The target is the J domain of the HscB homolog, a co-chaperone protein from *Colwellia psychrerythraea*.

Target sequence: NYFQLFNIEVSFDVDLQQLSSSYQTLQKTVHPDKFAHASEQEQRIAVQKSAQINDAYQTLKNPLQRAEYILVQ

Starting binder, a 79-residue minibinder: MEERRRRRERTEEELERLRAKKALYETLRSEVRSAIRETERDGSPEKLSELRKIYRKVDRHLEKVDREIEELERRIRRR

Predicted complex (target, then binder):
């Protein structure tokens, strides 16, 4: 789930600075610079992971979306 | 006998899952209520309106989970 992705507890009350820090750290691990010489498959996987990380971040940083995500889990 | 045991095990697993979901939603409701109380003291009407919408949505989900739990508990009693 999205909370596990950022290594935080499931809660409506989220430290946005901690969330932002975790997001930036995770995006560095899949940055295109690290995959410039990788296979096409590895590059596609990195792009997919980056999109997943971004989607999770956008959901958890917004209080309404965060609550809705918790409700459908 | 094996079929009956498997059905009971599946029902009990679903109950456990629903009870965990209920606990999660109860915690969420409590946290939203706290945010509402804070906003009533210092907040904007727009933020308060948004939080009250969230509260009502969480409360409706809790009602649904409670009904699901009751239905499964009835199935266990009928056996």
């Amino acid at each position: 789930n999205y909370f596990q992705l950022f290594n935080i507890e499931v809660s409506f009350d989220v430290d946005l600075q901690q969330l932002s820090s975790s997001y930036q750290t995770l995006q560095k691990t899949v940055h295109p610079d690290k995959f410039a010489h990788a296979s096409e498959q590895e590059q596609r996987i990195a792009v997919q992971k980056s999109a997943q990380i971004n989607d999770a971040y956008q959901t958890l940083k917004n209080p309404l979306q965060r609550a809705e995500y918790i409700l459908v889990q | 006998m094996e079929e009956r045991r498997r059905r009971r095990e599946r029902t009990e697993e679903e109950l456990e899952r629903l009870r965990a979901k209920k606990a999660l939603y109860e915690t969420l409701r409590s946290e939203v209520r706290s945010a509402i109380r804070e906003t009533e003291r210092d907040g904007s009407p727009e933020k308060l309106s948004e939080l009250r919408k969230i509260y009502r949505k969480v409360d409706r989900h809790l009602e649904k989970v409670d009904r699901e739990i009751e239905e499964l508990e009835r199935r266990i009693r009928r056996r």

Every structure and every binding effect described here came out of a computer; none was measured at the bench.

## Mutant 1: Tyr25Asn

Tyr25 sits on the binder's first helix. In the starting design, which was the first running best, its side chain hydrogen-bonded to the backbone of the target's Leu71 and packed against that same leucine. The mutation put a much smaller, polar amide in place of the aromatic ring.

Tyr25Asn appeared inconsequential for predicted binding, and the starting design stayed the running best. In the model, Asn25 kept only slight contact with the target's Ile70 and Leu71, and the hydrogen bond was gone. The contacts alone would have suggested a loss, so they don't explain the result. Perhaps the tyrosine's contacts were worth less than they looked.

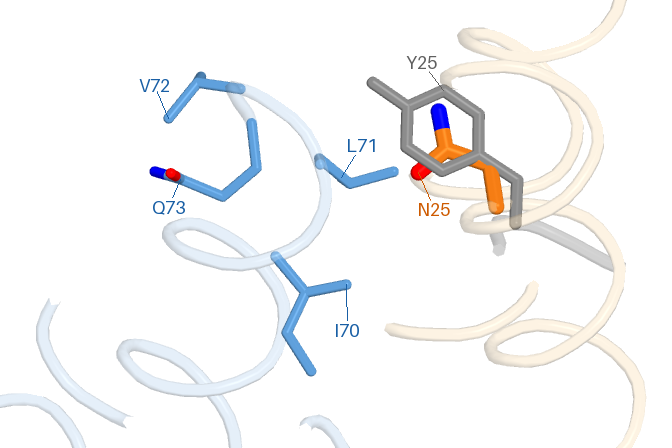
Close-up of Tyr25Asn, with the old side chain in gray, the new one in orange and the target's Ile70, Leu71, Val72 and Gln73 in blue. Throughout, dashed lines are the polar contacts of just the one model drawn; a bond that most other predictions lack is treated as absent in the text.

## Mutant 2: Glu31Gln

Glu31 lies further along helix 1, facing a loop of the target. Its side chain hydrogen-bonded to Ser11 and to the backbone of Phe12, and it also packed against Phe12. The mutation kept the length and nearly the shape of the side chain but removed its negative charge.

In the Glu31Gln variant, predicted recognition of the target was greatly improved over the running best. The mutation was carried forward, and the binder with Gln31 became the new running best. Gln31 kept both hydrogen bonds and the packing on Phe12, and it gained contact with the target's Asp13. The likely reason is charge: a glutamate near Asp13 would be repelled, while a neutral glutamine would not.

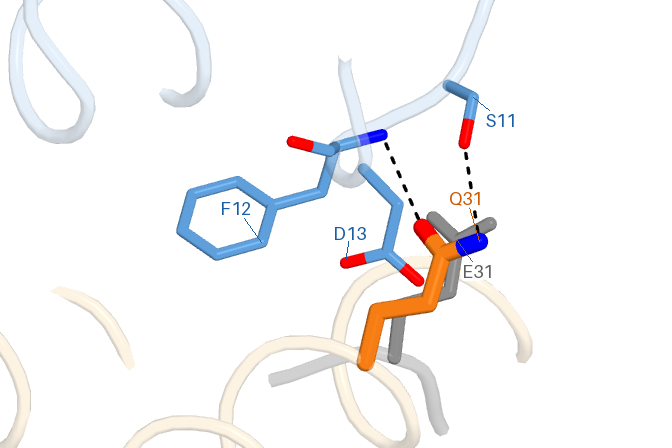
Close-up of Glu31Gln beside the target's Ser11, Phe12 and Asp13.

## Mutant 3: Gln31Asn

The same position was changed again. Gln31 now hydrogen-bonded to the target's Ser11 and to the backbone of Phe12, and it packed on Phe12 and Asp13. Asparagine carries the same amide group on a side chain one carbon shorter.

Basically, Gln31Asn pushed predicted binding sharply downward, and Gln31 was kept. The modelled Asn31 still packed on Phe12, but both hydrogen bonds and the contact with Asp13 had disappeared. The shorter side chain probably couldn't reach what glutamine reached. Being neutral and polar was not enough here; length seemed to matter too.

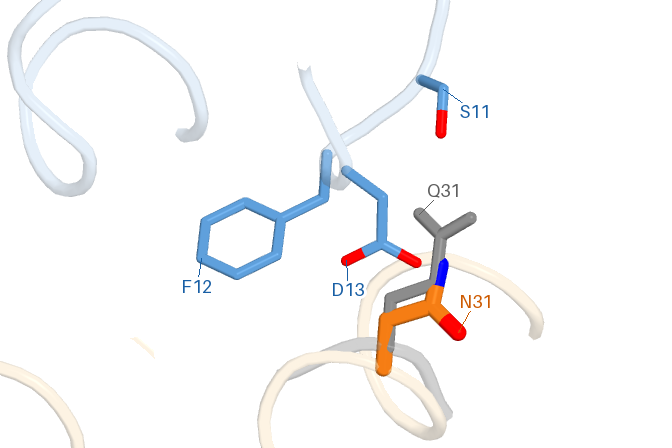
Close-up of Gln31Asn beside the target's Ser11, Phe12 and Asp13.

## Mutant 4: Ala35Ile

Ala35 is one helical turn beyond position 31, near the end of the binder's contact with the target's loop. It made only slight contact with Phe12. The mutation replaced a very small side chain with a bulky, branched, greasy one.

Given Ala35Ile, the variant was expected to fall far short of the running best in binding the target, so Ala35 stayed. Oddly, Ile35 did pack on Phe12 in the model, which is more contact than alanine made. The contact list therefore doesn't account for the loss. One possibility is that the larger side chain crowded its surroundings.

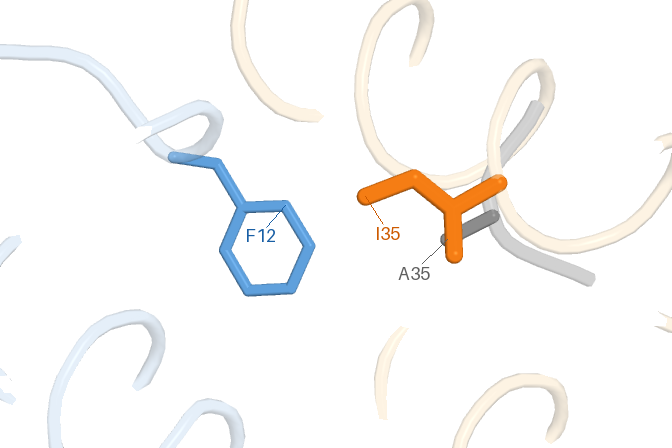
Close-up of Ala35Ile beside the target's Phe12.

## Mutant 5: Val58Ala

Val58 is on the binder's second helix, where it packed against the target's Leu71. Alanine is also nonpolar but smaller, so the mutation trimmed the side chain without changing its character.

Outcome of Val58Ala: by prediction, it left the stability of the complex with the target about unchanged. The running best kept Val58. Ala58 only grazed Leu71 in the model, while the binder's Leu28, across on helix 1, picked up packing on the target's Ala67. That new contact may have made up for the lost one.

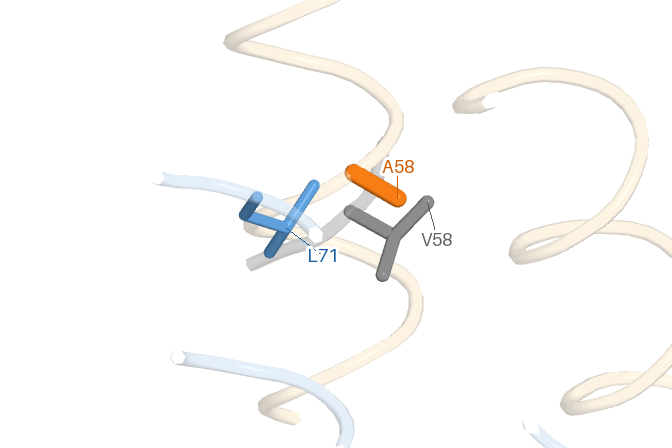
Close-up of Val58Ala beside the target's Leu71.

## Mutant 6: Leu24Trp

Leu24 sits near the start of the contact surface on helix 1, where it packed on the target's Ile70. Tryptophan is also largely nonpolar, but it is far larger and has a flat, rigid double ring.

Leu24Trp appeared strongly detrimental to predicted binding, and Leu24 was retained. The model could not place this variant on the target with any confidence, so there are no new contacts to interpret. A likely explanation is size: the space beside Ile70 may suit a leucine but not a bulky ring system.

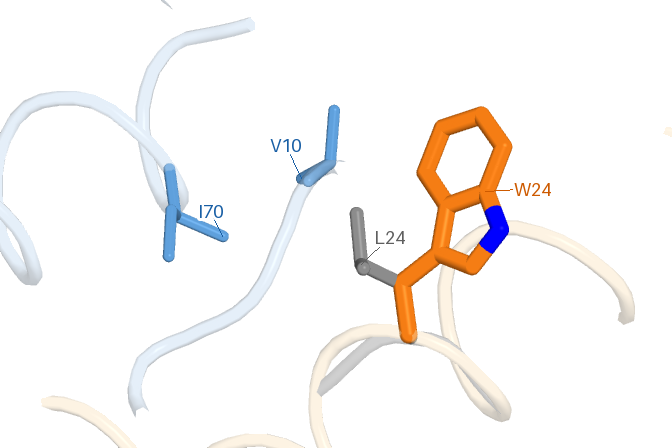
Close-up of Leu24Trp, laid onto the earlier design's pose, with the target's Val10 and Ile70.

## Mutant 7: Leu24Phe

Here the same leucine, still packed on the target's Ile70, was exchanged for phenylalanine. This is a smaller step than tryptophan, with a single aromatic ring and no polar atom.

In the Leu24Phe variant, predicted recognition of the target was much poorer than in the running best, which again kept Leu24. As with tryptophan, the predicted placement was too uncertain to read contacts from. The shared feature of the two replacements is a flat aromatic ring, and that shape probably fits poorly where leucine sat.

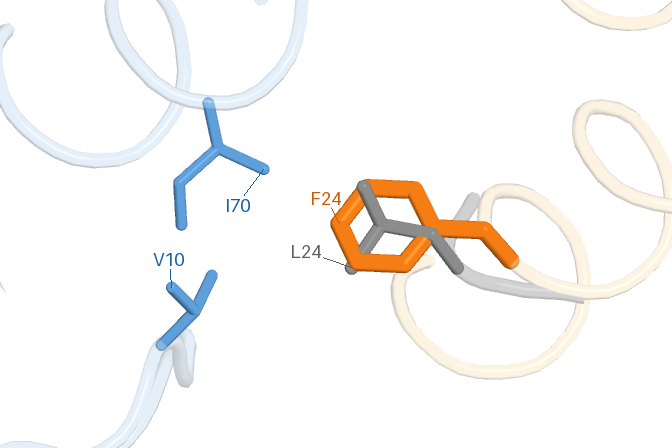
Close-up of Leu24Phe with the target's Val10 and Ile70.

## Mutant 8: Val32Met/Leu51Val

Two residues that met at the target's Phe12 were changed together. Val32, on helix 1, and Leu51, on helix 2, both packed on that ring. The pair of mutations made position 32 longer and more flexible and position 51 shorter.

Basically, Val32Met/Leu51Val pushed predicted binding steeply downward, and neither mutation was kept. Met32 still packed on Phe12, but Val51 lost that ring and only brushed the target's Leu64. Elsewhere, Gln31 no longer packed on Asp13, nor Lys57 on Leu71. The smaller valine at 51 may have left Phe12 less well covered, though the two mutations can't be separated here.

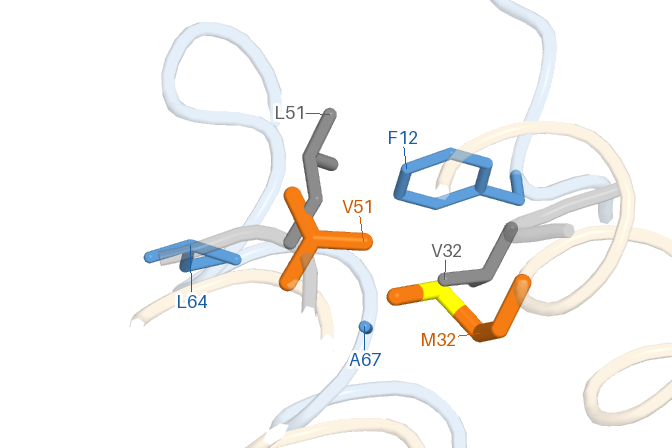
Close-up of Val32Met/Leu51Val with the target's Phe12, Leu64 and Ala67.

## Mutant 9: Leu28Phe

Leu28 occupies the middle of the helix 1 contact surface. It packed on three target residues at once: Phe12, Ile70 and Leu71. The mutation kept the position nonpolar but swapped a branched side chain for a larger aromatic ring.

Given Leu28Phe, the variant was expected to fall well short of the running best in binding the target, and Leu28 stayed in place. No trustworthy placement on the target emerged from the model, so the fate of those three contacts is unknown. A side chain already surrounded by three neighbors probably had little room to grow.

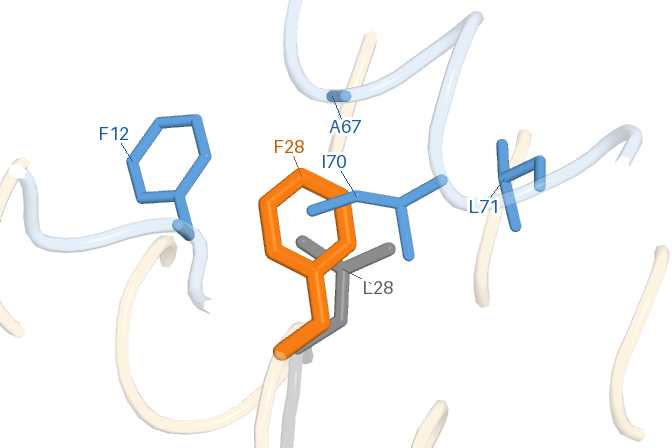
Close-up of Leu28Phe, laid onto the earlier design's pose, with the target's Phe12, Ala67, Ile70 and Leu71.

## Mutant 10: Glu26Leu

Glu26 is also on helix 1, but it had no lasting contact with the target. The mutation replaced a charged side chain with a greasy one of similar size.

Outcome of Glu26Leu: it was predicted to leave the complex with the target essentially as stable as before. The running best kept Glu26. Leu26 made no lasting contact with the target either, which fits the flat result. A nonpolar side chain can only bury itself against the target if the target is within reach.

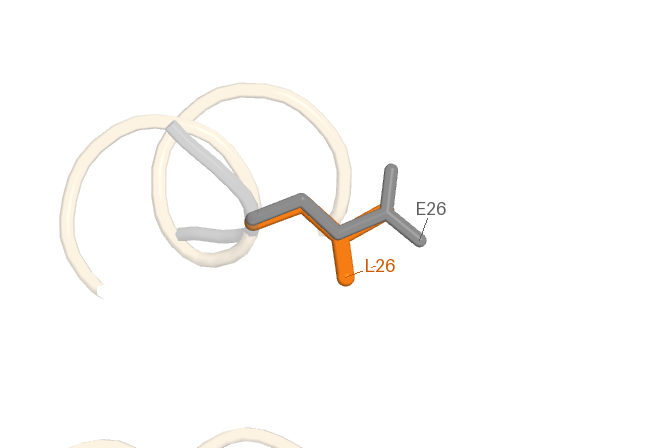
Close-up of Glu26Leu, with no target residue near enough to be drawn.

## Mutant 11: Lys57Asp

Lys57, on helix 2, formed a salt bridge with the target's Glu68 and packed on both Glu68 and Leu71. Aspartate is shorter and reverses the charge from positive to negative.

Lys57Asp appeared severely detrimental to predicted binding, so Lys57 was kept. The model gave no reliable pose for the variant. Charge offers the simplest explanation: an aspartate here would bring a negative side chain toward the negative Glu68, where an attraction had been.

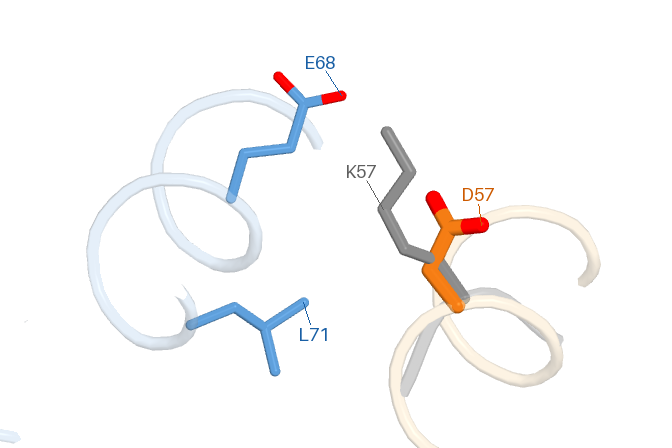
Close-up of Lys57Asp, laid onto the earlier design's pose, with the target's Glu68 and Leu71.

## Mutant 12: Val32Phe/Leu51Met

The two binder residues packed on the target's Phe12 were changed together once more. This time Val32 became a large aromatic residue, and Leu51 became the slimmer, more flexible methionine.

In the Val32Phe/Leu51Met variant, predicted recognition of the target was far poorer than in the running best. Val32 and Leu51 both remained. Neither new side chain could be placed with confidence. The added bulk at position 32 may have disturbed the packing around Phe12, but with two mutations made at once, the loss can't be assigned to either.

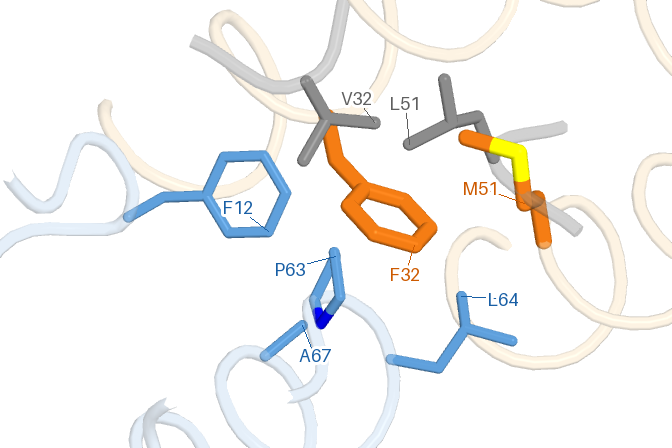
Close-up of Val32Phe/Leu51Met with the target's Phe12, Pro63, Leu64 and Ala67.

## Mutant 13: Leu24Met/Ala35Glu

This mutant joined two separate places on helix 1. Leu24 packed on the target's Ile70, and Ala35 made slight contact with Phe12. Methionine is nonpolar and unbranched, while glutamate brought both size and a negative charge to position 35.

Basically, Leu24Met/Ala35Glu pushed predicted binding a long way downward, and the running best was unchanged. Met24 still packed on Ile70. Glu35, however, ended up close to the target's Asp13, which is also negative. Repulsion between the two is a plausible cause, although a contribution from Met24 can't be excluded.

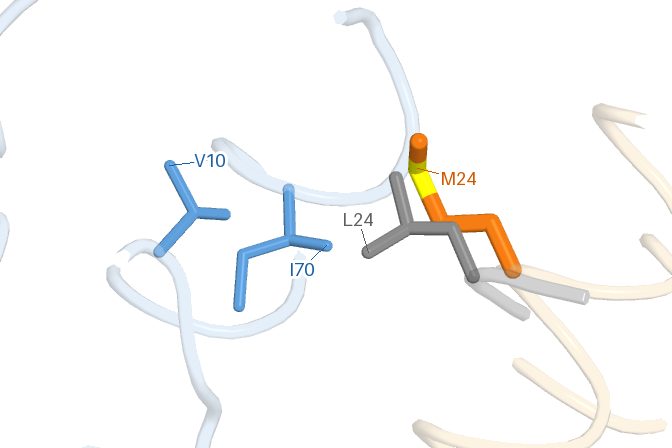
Close-up of the Leu24Met part of the mutant with the target's Val10 and Ile70.

## Mutant 14: His61Leu

His61 lies toward the far end of the helix 2 contact surface, where it packed on the target's Leu71. Leucine would seem a natural partner for another leucine, being nonpolar where histidine is polar.

Given His61Leu, the variant was expected to fall far short of the running best in binding the target, and His61 was retained. Yet Leu61 still packed on Leu71 in the model, and the binder's Ile54 even gained packing on the target's Ala67. These contacts don't explain so large a loss, and the cause remains open.

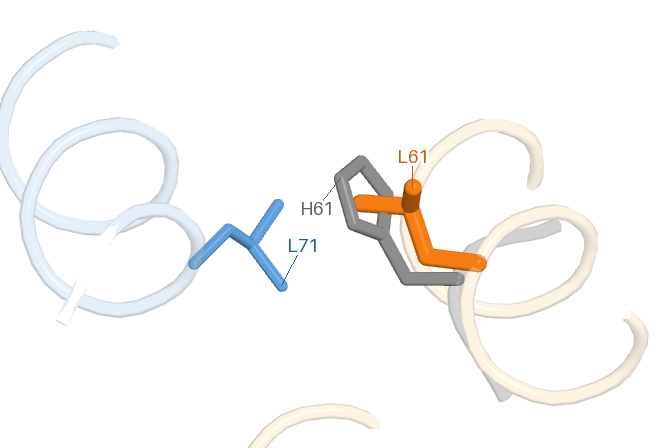
Close-up of His61Leu beside the target's Leu71.

## Mutant 15: Lys53Phe

Lys53 is on helix 2, next to Ile54, which packed on the target's Leu64. Lys53 itself had no lasting contact with the target. The mutation exchanged a long, charged side chain for a nonpolar aromatic ring.

Outcome of Lys53Phe: it was predicted to stabilize the complex with the target, by a plain margin. It was carried forward, so the running best now had both Gln31 and Phe53. Phe53 packed on Leu64, where the lysine had offered nothing steady. The gain probably came from this added nonpolar contact.

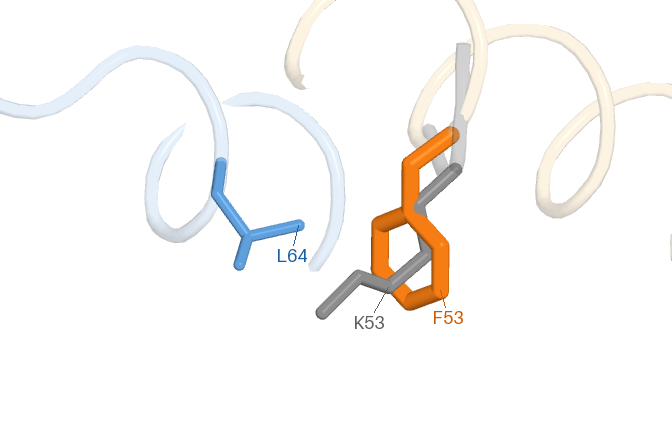
Close-up of Lys53Phe beside the target's Leu64.

## Mutant 16: His61Val

His61, still packed on the target's Leu71, was changed again. Valine is nonpolar like leucine but shorter, and it branches close to the backbone.

His61Val appeared highly detrimental to predicted binding, and His61 stayed. No dependable pose was obtained, so the new contacts can't be described. Both nonpolar replacements at this position have now scored badly in prediction. Histidine's polarity may matter here, but its listed contact, packing on Leu71, doesn't show how.

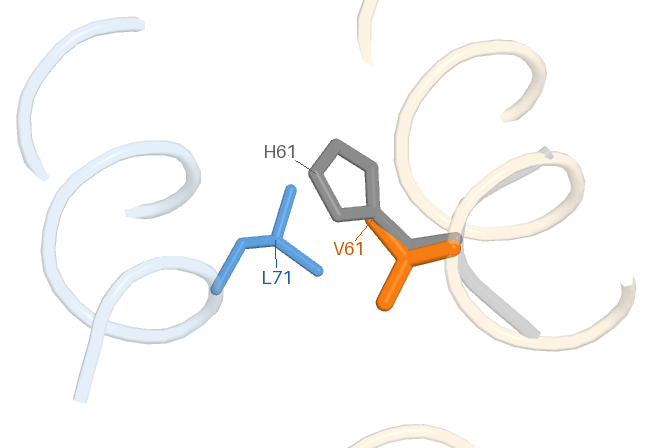
Close-up of His61Val, laid onto the earlier design's pose, with the target's Leu71.

## Mutant 17: Glu50Asp/Lys57Arg

Two helix 2 residues changed together, each keeping its charge. Glu50 made slight contact with the target's Leu64. Lys57 held its salt bridge with Glu68 and packed on Glu68 and Leu71. Aspartate is shorter than glutamate, and arginine is bulkier than lysine.

In the Glu50Asp/Lys57Arg variant, predicted recognition of the target was plainly poorer than in the running best, and both mutations were dropped. Arg57 kept the salt bridge but lost its packing. Asp50 had no steady contact, and the binder's Ile54 no longer packed on Phe12. Lost packing probably outweighed the retained charge pair, though the share of each mutation is unknown.

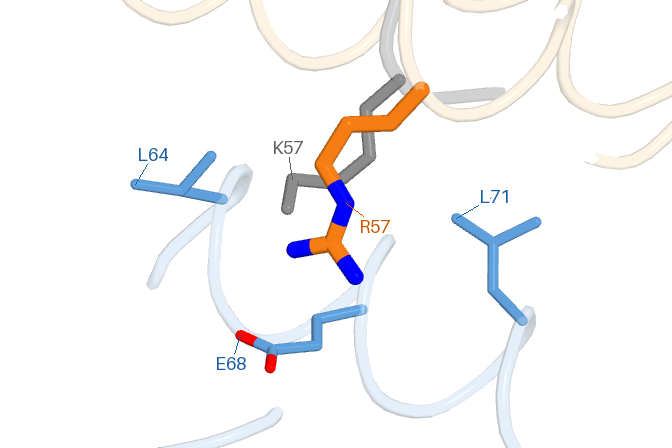
Close-up of the Lys57Arg part of the mutant with the target's Leu64, Glu68 and Leu71.

## Mutant 18: Leu24Phe/Glu50Gln

Leu24Phe returned, now in the binder with Phe53 and joined to a second mutation. Leu24 packed on the target's Ile70, and Glu50 touched Leu64 lightly. Glutamine keeps glutamate's length but drops its charge.

Basically, Leu24Phe/Glu50Gln pushed predicted binding heavily downward, and the running best held. The model was not confident about where either new side chain went. Leu24Phe had already looked harmful alone, so the ring at 24 may well account for much of the loss. The effect of Glu50Gln can't be judged from this pair.

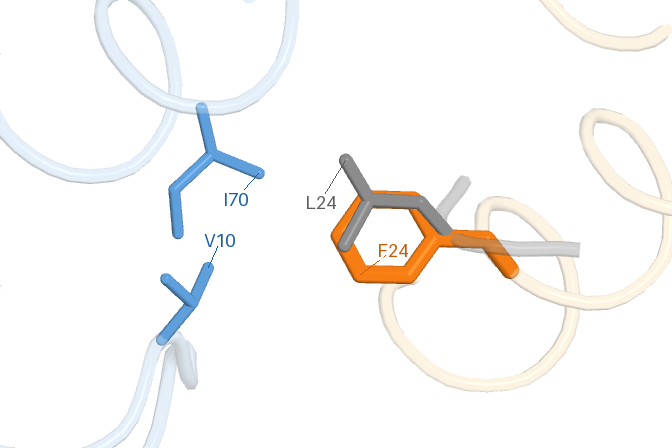
Close-up of the Leu24Phe part of the mutant with the target's Val10 and Ile70.

## Mutant 19: Lys21Ala/Lys57Leu

Two lysines were replaced together. Lys21, early on helix 1, only grazed the target's Gln73. Lys57 formed the salt bridge with Glu68 and packed on Glu68 and Leu71. Both new side chains are nonpolar, alanine small and leucine larger.

Given Lys21Ala/Lys57Leu, the variant was expected to surpass the running best in binding the target, by a plain margin, and both mutations were carried forward. Ala21 made no steady contact. Leu57 gave up the salt bridge but packed on Leu71. A nonpolar side chain beside that leucine may be worth more than the charge pair, though Lys21Ala could also have contributed.

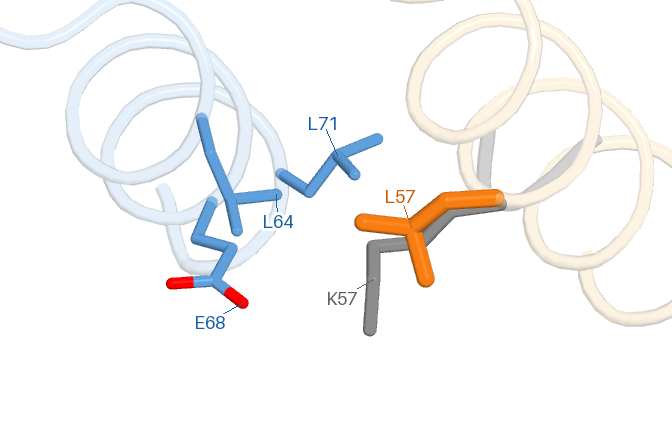
Close-up of the Lys57Leu part of the mutant with the target's Leu64, Glu68 and Leu71.

## The final design

The last running best is the overall best. It carries Lys21Ala, Glu31Gln, Lys53Phe and Lys57Leu, and it is predicted to bind far better than the starting design.

Final binder sequence: MEERRRRRERTEEELERLRAAKALYETLRSQVRSAIRETERDGSPEKLSELRFIYRLVDRHLEKVDREIEELERRIRRR

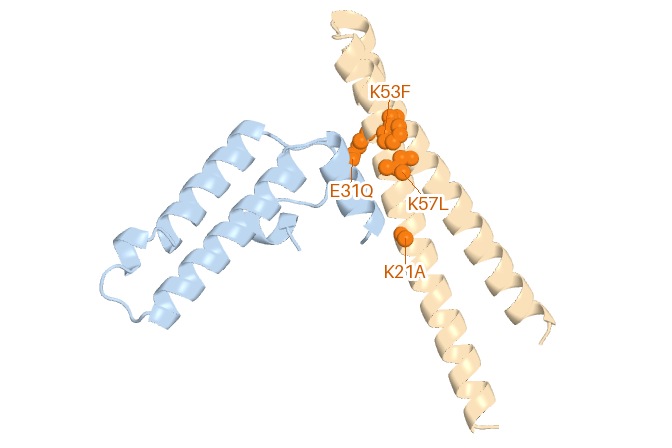
The whole final complex, with the target in pale blue, the binder in pale orange and the side chains that differ from the start as orange spheres.

## What this target wants from a binder

The predictions favor a two-helix surface that is mostly nonpolar, laid against the target's Phe12, Leu64, Ile70 and Leu71. On helix 1, positions 24 and 28 are best left as leucine. Aromatic rings at either were predicted to cost a great deal, and methionine at 24 was tried only alongside a harmful-looking partner. Val32 and Leu51 cover Phe12, and both paired changes there did badly, so keeping them is the safer choice.

Position 31 needs a side chain that is neutral, polar and as long as glutamine. Glutamate probably suffers near the target's Asp13, and asparagine seems too short. Position 35 should stay small: isoleucine was predicted to do much worse, and glutamate, tested with Leu24Met, came close to Asp13.

On helix 2, an aromatic residue at 53 adds contact with Leu64. Position 57 favors leucine over lysine, with the caution that Lys21Ala came with it, while a negative charge facing the target's Glu68 should be avoided. His61 is best kept, even though its contacts don't show why. Tyr25 and Val58 tolerated the one smaller residue tried at each, which makes them reasonable places for further changes, and Glu26 appears too far from the target to matter much.